Side-chain swaps in a nanobody against a Chryseobacterium protein

The target is the peptidase A2 domain-containing protein from Chryseobacterium.

Target sequence: MKHVVTFLVLLFYIAVSAQKAPTILPFSLENNSIYVHCKVNETDSIKFLFDTGADGSVININSKKKVPLQIGGKSQNRGSNGTNTVDYSNHNTIQFGDIQKKEIQFTLIPYESAHFDGVFGTDLMKGKTIEINYHKKEIRFMKKATSLLIWQDMRK

Starting nanobody, numbered sequentially rather than by an antibody scheme: QVQLVESGGGSVQAGGSLRLSCAASGKTSSIIVMGWFRQAPGKEREGVAALDTGNGDTYYADSVKGRFTVSLDNAKNTVYLQMNSLKPEDTALYYCAAYVKIPIGPGSYTIKRYWGQGTQVTVSA

Predicted complex (target, then binder):
């Protein structure tokens, strides 16, 4: 038998063993809020409020010096005092853990006296199942929840 | 959203058997895994057994395989832990847990874990 058959078996074995583990993102818990660190457009890591109740992700405009953003337009934003016009930035890349998402739109909002640089919304969680482990202070991003993955977490 | 009530703990001699029950109430249709943890004095809480509520797959810690059996009665929303051939090292506070899948957007979910109050199992030499 030729070496080609042996080589193909080895390549298949390597491909199977390279299946992706869940992404684990450490967090800090401050005043009952979850904060994570992300990189935006090749920046140093910046601090995000993790918010499963936010439909869209935000960059604190007061952190503009940390994050190279282009203003791409204006939009209406609803608040307690009615509708406000806010700037958007388009075509952004965000990285958190080993996940990279491209073509992200950030709403630009001034958070006065905030110690965070943005809000991590559900737009960044699309297609993922999220486990928040308050004991380990880790967020696990999974393509889908399986009972095996839950059992593995129970054993730690 | 989900409440868990354990029962069936107690004291037995080594080699004996106990059956723990955990009744789930509330929004039980969202539960995807039910299982059991235990915590011995001075030790960390550890997973003992788990059951996939959809397909019935079961999982066991190596220390309890062949002795413990987890099962589910869907009609009663109750998970059981049958513990046979009990050993003194099985002495612990046993907790039921339920894992609930909660939608947070299109194709996106979070997993929340709910705990029971715990039930004591004591195995005398």
């Amino acid at each position: 038998m030729k070496h080609v058959v042996t080589f193909l078996v080895l390549l298949f074995y390597i491909a199977v063993s390279a299946q992706k583990a869940p992404t684990i993102l450490p967090f800090s818990l401050e005043n009952n809020s979850i904060y994570v660190h992300c990189k935006v457009n090749e920046t140093d890591s910046i601090k995000f409020l993790f918010d499963t109740g936010a439909d869209g992700s935000v960059i604190n405009i007061n952190s503009k010096k940390k994050v190279p953003l282009q203003i791409g337009g204006k939009s209406q934003n609803r608040g307690s005092n009615g509708t406000n016009t806010v700037d958007y930035s388009n075509h952004n890349t965000i990285q958190f853990g080993d996940i990279q998402k491209k073509e992200i739109q950030f709403t630009l909002i001034p958070y006065e006296s905030a110690h965070f640089d943005g809000v991590f919304g559900t737009d960044l969680m699309k297609g993922k199942t999220i486990e928040i482990n308050y004991h380990k202070k880790e967020i696990r991003f999974m393509k889908k929840a399986t009972s095996l993955l839950i059992w593995q977490d129970m054993r730690k | 959203q989900v409440q868990l009530v354990e029962s069936g703990g107690g004291s037995v001699q080594a080699g004996g058997s106990l059956r723990l029950s955990c009744a789930a109430s509330g929004k039980t249709s969202s539960i995807i895994v039910m299982g059991w943890f235990r915590q011995a004095p001075g030790k960390e809480r550890e997973g003992v057994a788990a059951l996939d509520t959809g397909n019935g797959d079961t999982y066991y810690a190596d220390s309890v395989k062949g002795r413990f059996t987890v099962s589910l009665d869907n009609a009663k929303n109750t998970v059981y832990l049958q513990m046979n051939s009990l050993k003194p090292e099985d002495t612990a506070l046993y907790y039921c847990a339920a894992y609930v899948k909660i939608p947070i957007g299109p194709g996106s979910y979070t997993i929340k874990r709910y705990w029971g109050q715990g039930t004591q199992v004591t195995v005398s030499a």

All structures and binding changes here come from a computational model judging predicted interfaces, and none is measured.

What does I104L do in the binder's CDR3, where I104 rests against M125 in a target helix? The variant comes out ahead of the starting design in the prediction, and the swap is kept. L104 meets target strand residue I130 instead, while binder S108 loses a hydrogen bond to the backbone of target G127. The two side chains are equal in size, so leucine's different branching probably fits this nonpolar surface better.

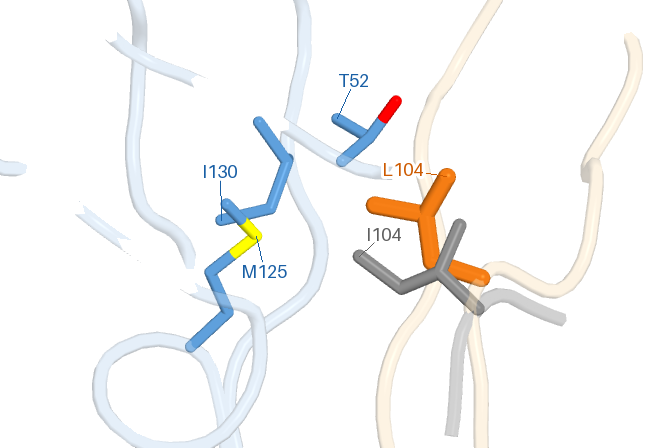
I104L with target T52, M125 and I130, showing the old side chain in gray, the new one in orange and target residues in blue. Throughout, dashed lines are the polar contacts of just the one model drawn; a bond that most other predictions lack is treated as absent in the text.

In this new design, CDR3 residue T110 only grazes target T129 and I130, so how does T110I fare? It is expected to enhance affinity and is carried forward. I110 packs against target I130 and I132, and binder G107 gains a backbone hydrogen bond with target K128. Alternate residues of a strand point the same way, so these two target isoleucines likely form a patch that suits a larger, fully nonpolar partner.

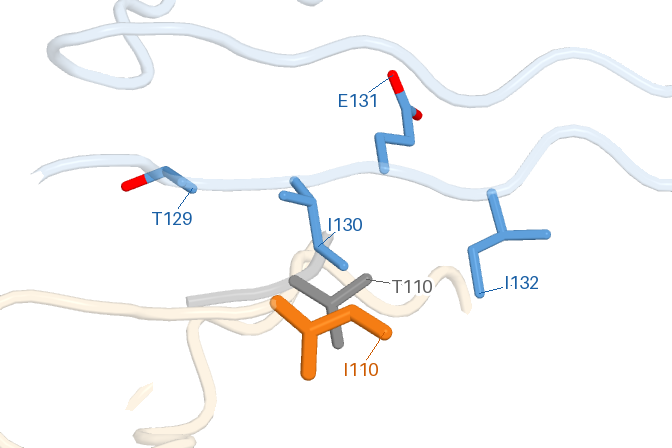
T110I beside target T129, I130, E131 and I132.

What if I110N puts an amide where the binder now touches target I130 and I132? This variant underperforms the best design so far in silico, so I110 stays. N110 finds no lasting partner and the binder shifts. Its Y109 gains a hydrogen bond to target T146, but L104 loses a contact with target T52, and G107 loses its backbone bonds with target G127 and K128. A polar group is probably a poor match for the two isoleucines.

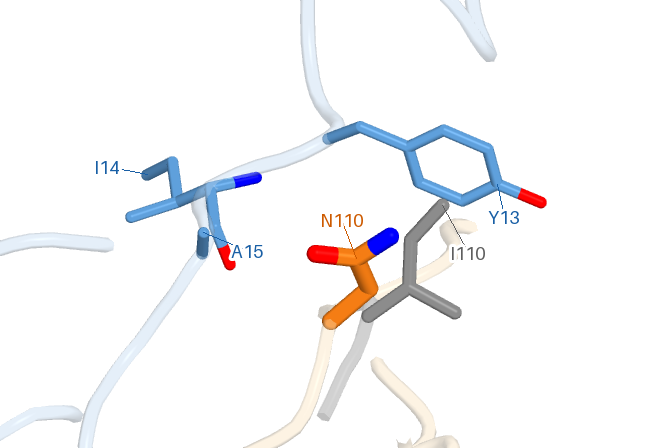
I110N with target Y13, I14 and A15, the old binder overlaid on the new pose.

Binder Y109 lies against target T129 and forms backbone hydrogen bonds with K128 and I130. Does Y109D change anything? Predicted affinity is about level with the best design so far, and Y109 is retained. D109 makes the same contacts, although the bond between binder G107 and target K128 disappears. This CDR3 position seems to work mainly through its backbone, which can pair with the strand without an aromatic ring.

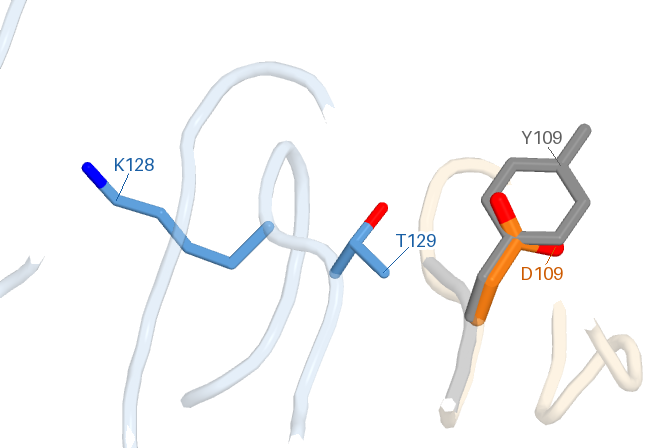
Y109D next to target K128 and T129.

In CDR2, D52 touches target helix residue S147 and forms a hydrogen bond with it. What follows from D52I? The variant comes out far behind in the prediction and is dropped. The model cannot place the binder reliably, so there are no new contacts to interpret. One plausible cause is that isoleucine's side chain cannot accept a hydrogen bond from serine.

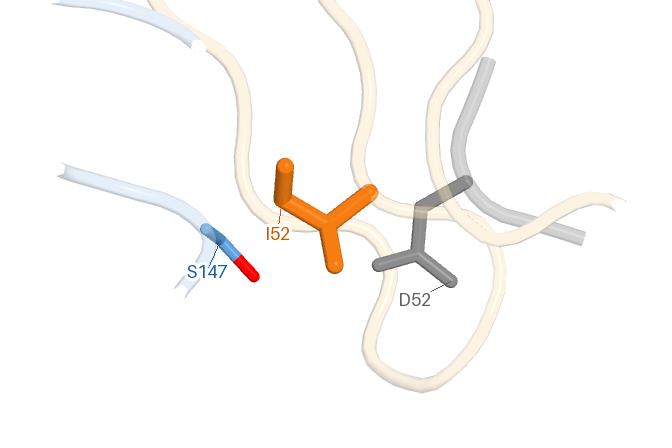
D52I with target S147.

How does the binder respond to G107N, given that G107 bonds backbone to backbone with target G127 and K128? It performs about the same in silico, and glycine stays. N107 holds the bond to G127 and gives up the one to K128. There appears to be room for a modest polar side chain, and the K128 bond again seems dispensable.

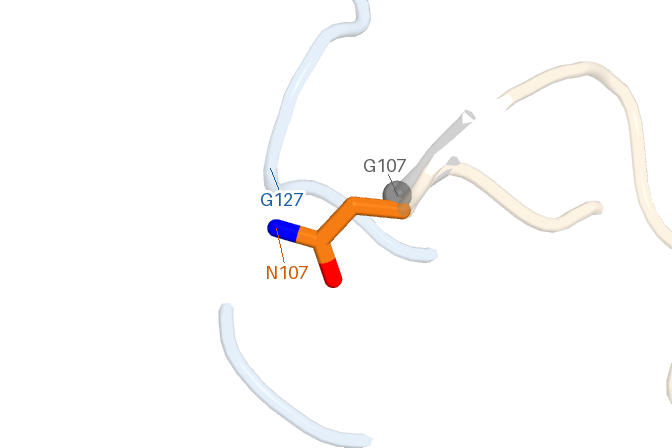
G107N beside target G127.

CDR1 residue V33 sits against S147 and I150 on the target helix. What is the effect of V33F? The swap is expected to reduce affinity and is not kept. F33 retains both contacts and also reaches target W151 and M154, but binder Y59 loses its hydrogen bonds to target S147 and the backbone of L148. The ring may crowd the helix, costing more in polar contacts than it adds in packing.

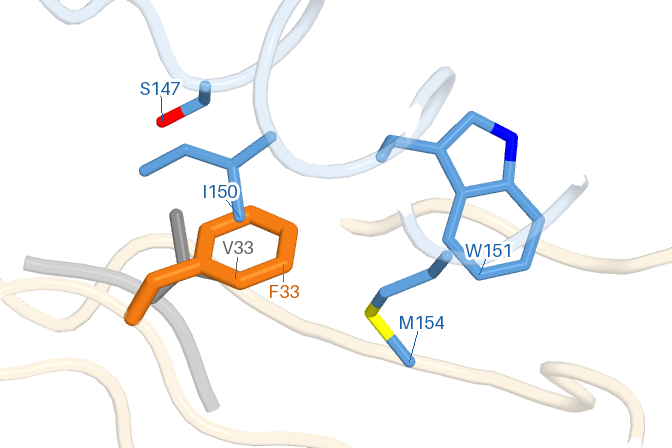
V33F among target S147, I150, W151 and M154.

What comes of P106S, at a CDR3 proline that just brushes target loop residue K126? This variant outperforms the best design so far in silico, so the swap joins I104L and T110I. S106 touches target helix residue T122 and forms a hydrogen bond with it, while binder G107 lets go of target K128. The new bond may explain the gain, though freeing the loop from proline's rigid ring could also contribute.

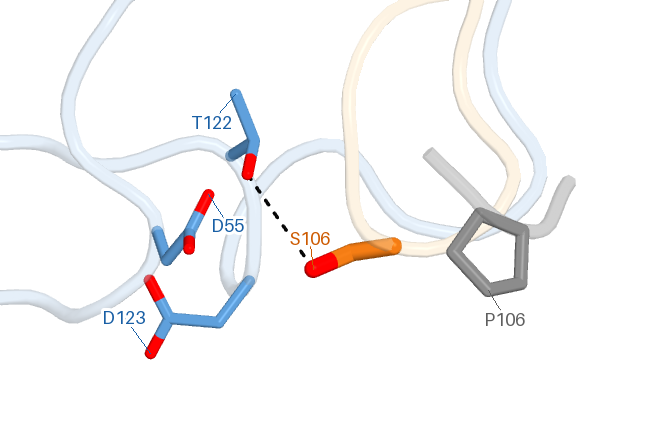
P106S with target D55, T122 and D123, the old binder overlaid on the new pose.

With S106 in place and I110 still against target I130 and I132, how does I110N fare? It falls far behind in the prediction and is set aside. The binder shifts, bringing N110 to target L11 and Y109 to target V16 and T146. Binder L104, S106 and S108 lose, respectively, packing on target T52, the hydrogen bond to T122 and packing on M125. Two shifts from the same swap suggest that I110 anchors CDR3.

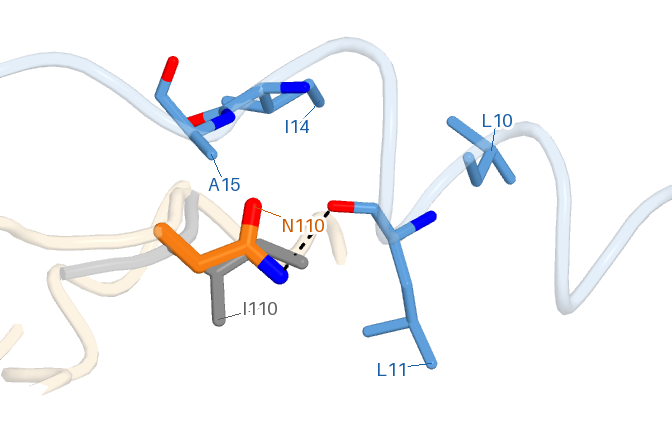
I110N with target L10, L11, I14 and A15, the old binder overlaid on the new pose.

CDR3 residue I111 contacts target T129, E131 and A145 and shares a backbone hydrogen bond with I130. Where does I111F leave the design? It is expected to reduce affinity sharply, so I111 remains. F111 keeps the backbone bond and the contacts with E131 and A145, leaves T129, and reaches target M142 and I150. The contacts alone do not explain so large a drop, though the rigid ring may fit poorly between strand and helix.

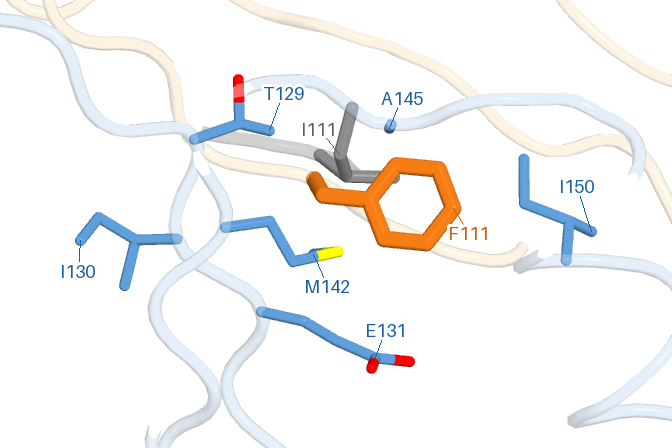
I111F amid target T129, I130, E131, M142, A145 and I150.

What about I32N in CDR1, where I32 leans on target I150? The variant underperforms in silico, and the best design so far is unchanged. N32 makes no persistent contact with the target. The likely cost is the loss of nonpolar packing on the helix, which an amide replaces poorly.

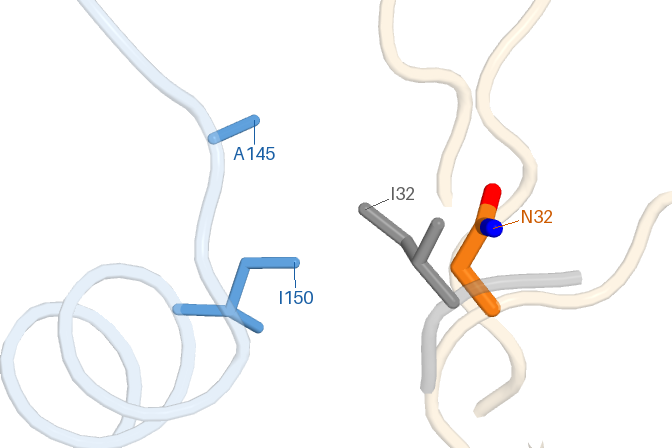
I32N near target A145 and I150.

Binder G107 now has a backbone hydrogen bond with target loop residue G127. What happens with G107W? The prediction puts it far behind, and glycine is retained. W107 preserves that bond and lies against target K126, but binder S106 loses its hydrogen bond to target T122. Since asparagine was tolerated here, albeit before P106S, the trouble is probably tryptophan's bulk disturbing the neighboring residue.

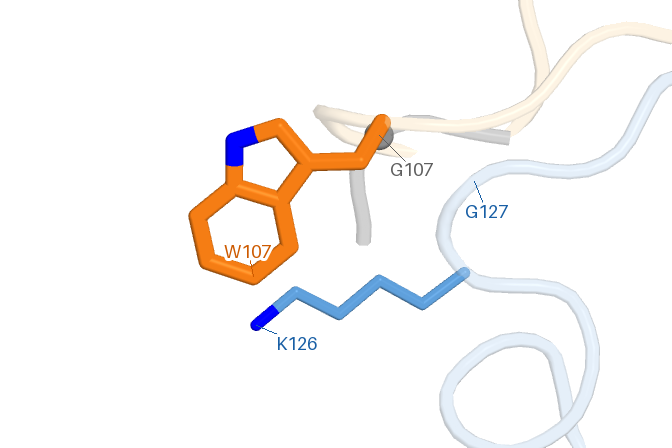
G107W beside target K126 and G127.

How does D52L compare, placing a similarly branched side chain where binder D52 bonds to target S147? It underperforms by a wide margin in silico and is discarded. L52 still touches S147 but forms no hydrogen bond, and binder Y59 loses its bonds to target S147 and the L148 backbone. Aspartate seems to support a small polar network that shape alone cannot maintain.

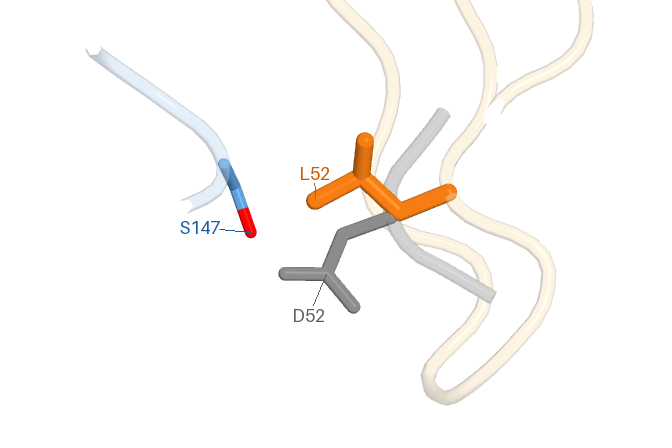
D52L with target S147.

I110V trims one carbon from the binder side chain that spans target I130 and I132. Does that matter? The variant comes out behind in the prediction, so isoleucine stays. V110 touches I130 but no longer reaches I132. Together with the threonine and asparagine results, this suggests that the position needs both nonpolar character and enough length.

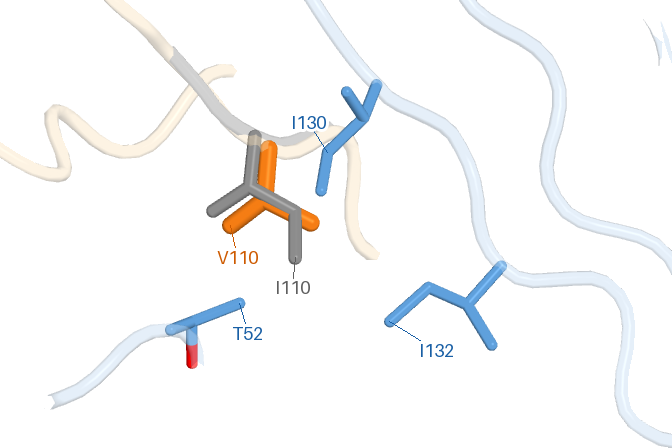
I110V with target T52, I130 and I132.

What does D52K do, reversing the charge of the binder aspartate that bonds to target S147? It is expected to reduce affinity greatly and is not adopted. K52 has no stable contact with the target. Lysine is polar, but it is long and its charged amine cannot accept a hydrogen bond. All three replacements are consistent with a need for a short acceptor here, although a role for negative charge cannot be excluded.

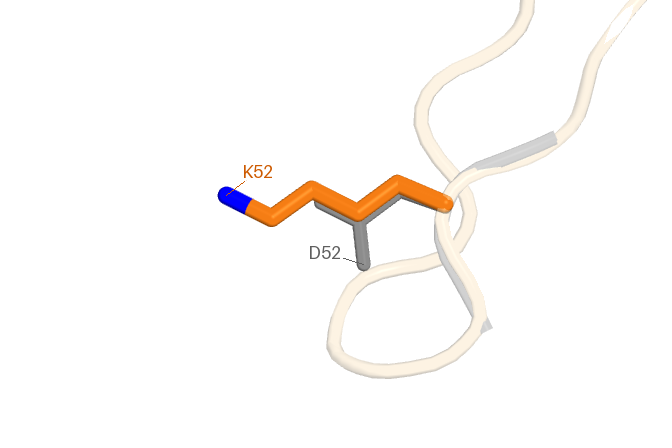
D52K with the old binder overlaid on the new pose and no target residue near enough to draw.

The best design overall carries I104L, P106S and T110I. It comes out far ahead of the starting nanobody in the prediction, and its interface is modelled with confidence.

Final sequence: QVQLVESGGGSVQAGGSLRLSCAASGKTSSIIVMGWFRQAPGKEREGVAALDTGNGDTYYADSVKGRFTVSLDNAKNTVYLQMNSLKPEDTALYYCAAYVKIPLGSGSYIIKRYWGQGTQVTVSA

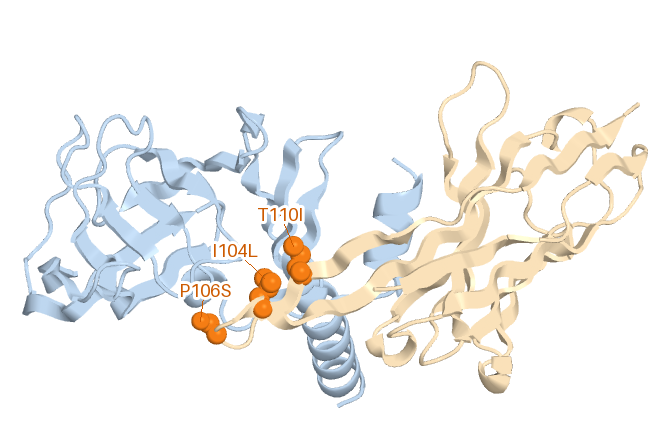
The whole final complex, with the target in pale blue, the binder in pale orange and the side chains changed by I104L, P106S and T110I as orange spheres.

Along the target strand from K128 to I132, the predictions favor a CDR3 that pairs through the backbones of positions 109 and 111 and packs with aliphatic side chains. Isoleucine at 110 covers target I130 and I132, isoleucine is preferred to phenylalanine at 111, and 109 accepts either tyrosine or aspartate. Nearby, they favor leucine at 104, which rests on target T52 in the final model, serine at 106 to bond with target T122, and a small residue at 107.

On the target helix from S147 to M154, the predictions favor binder D52 bonding to S147 alongside Y59, with nonpolar I32 and compact V33 against target I150. Binder F37, G47, A50 and Y99 also meet target M154, though no variant tests them. The changes to avoid, by these predictions, are aromatic bulk at binder positions 33, 107 and 111, a polar side chain at 32 or 110, a shorter one at 110, and the loss of the hydrogen bond acceptor at 52.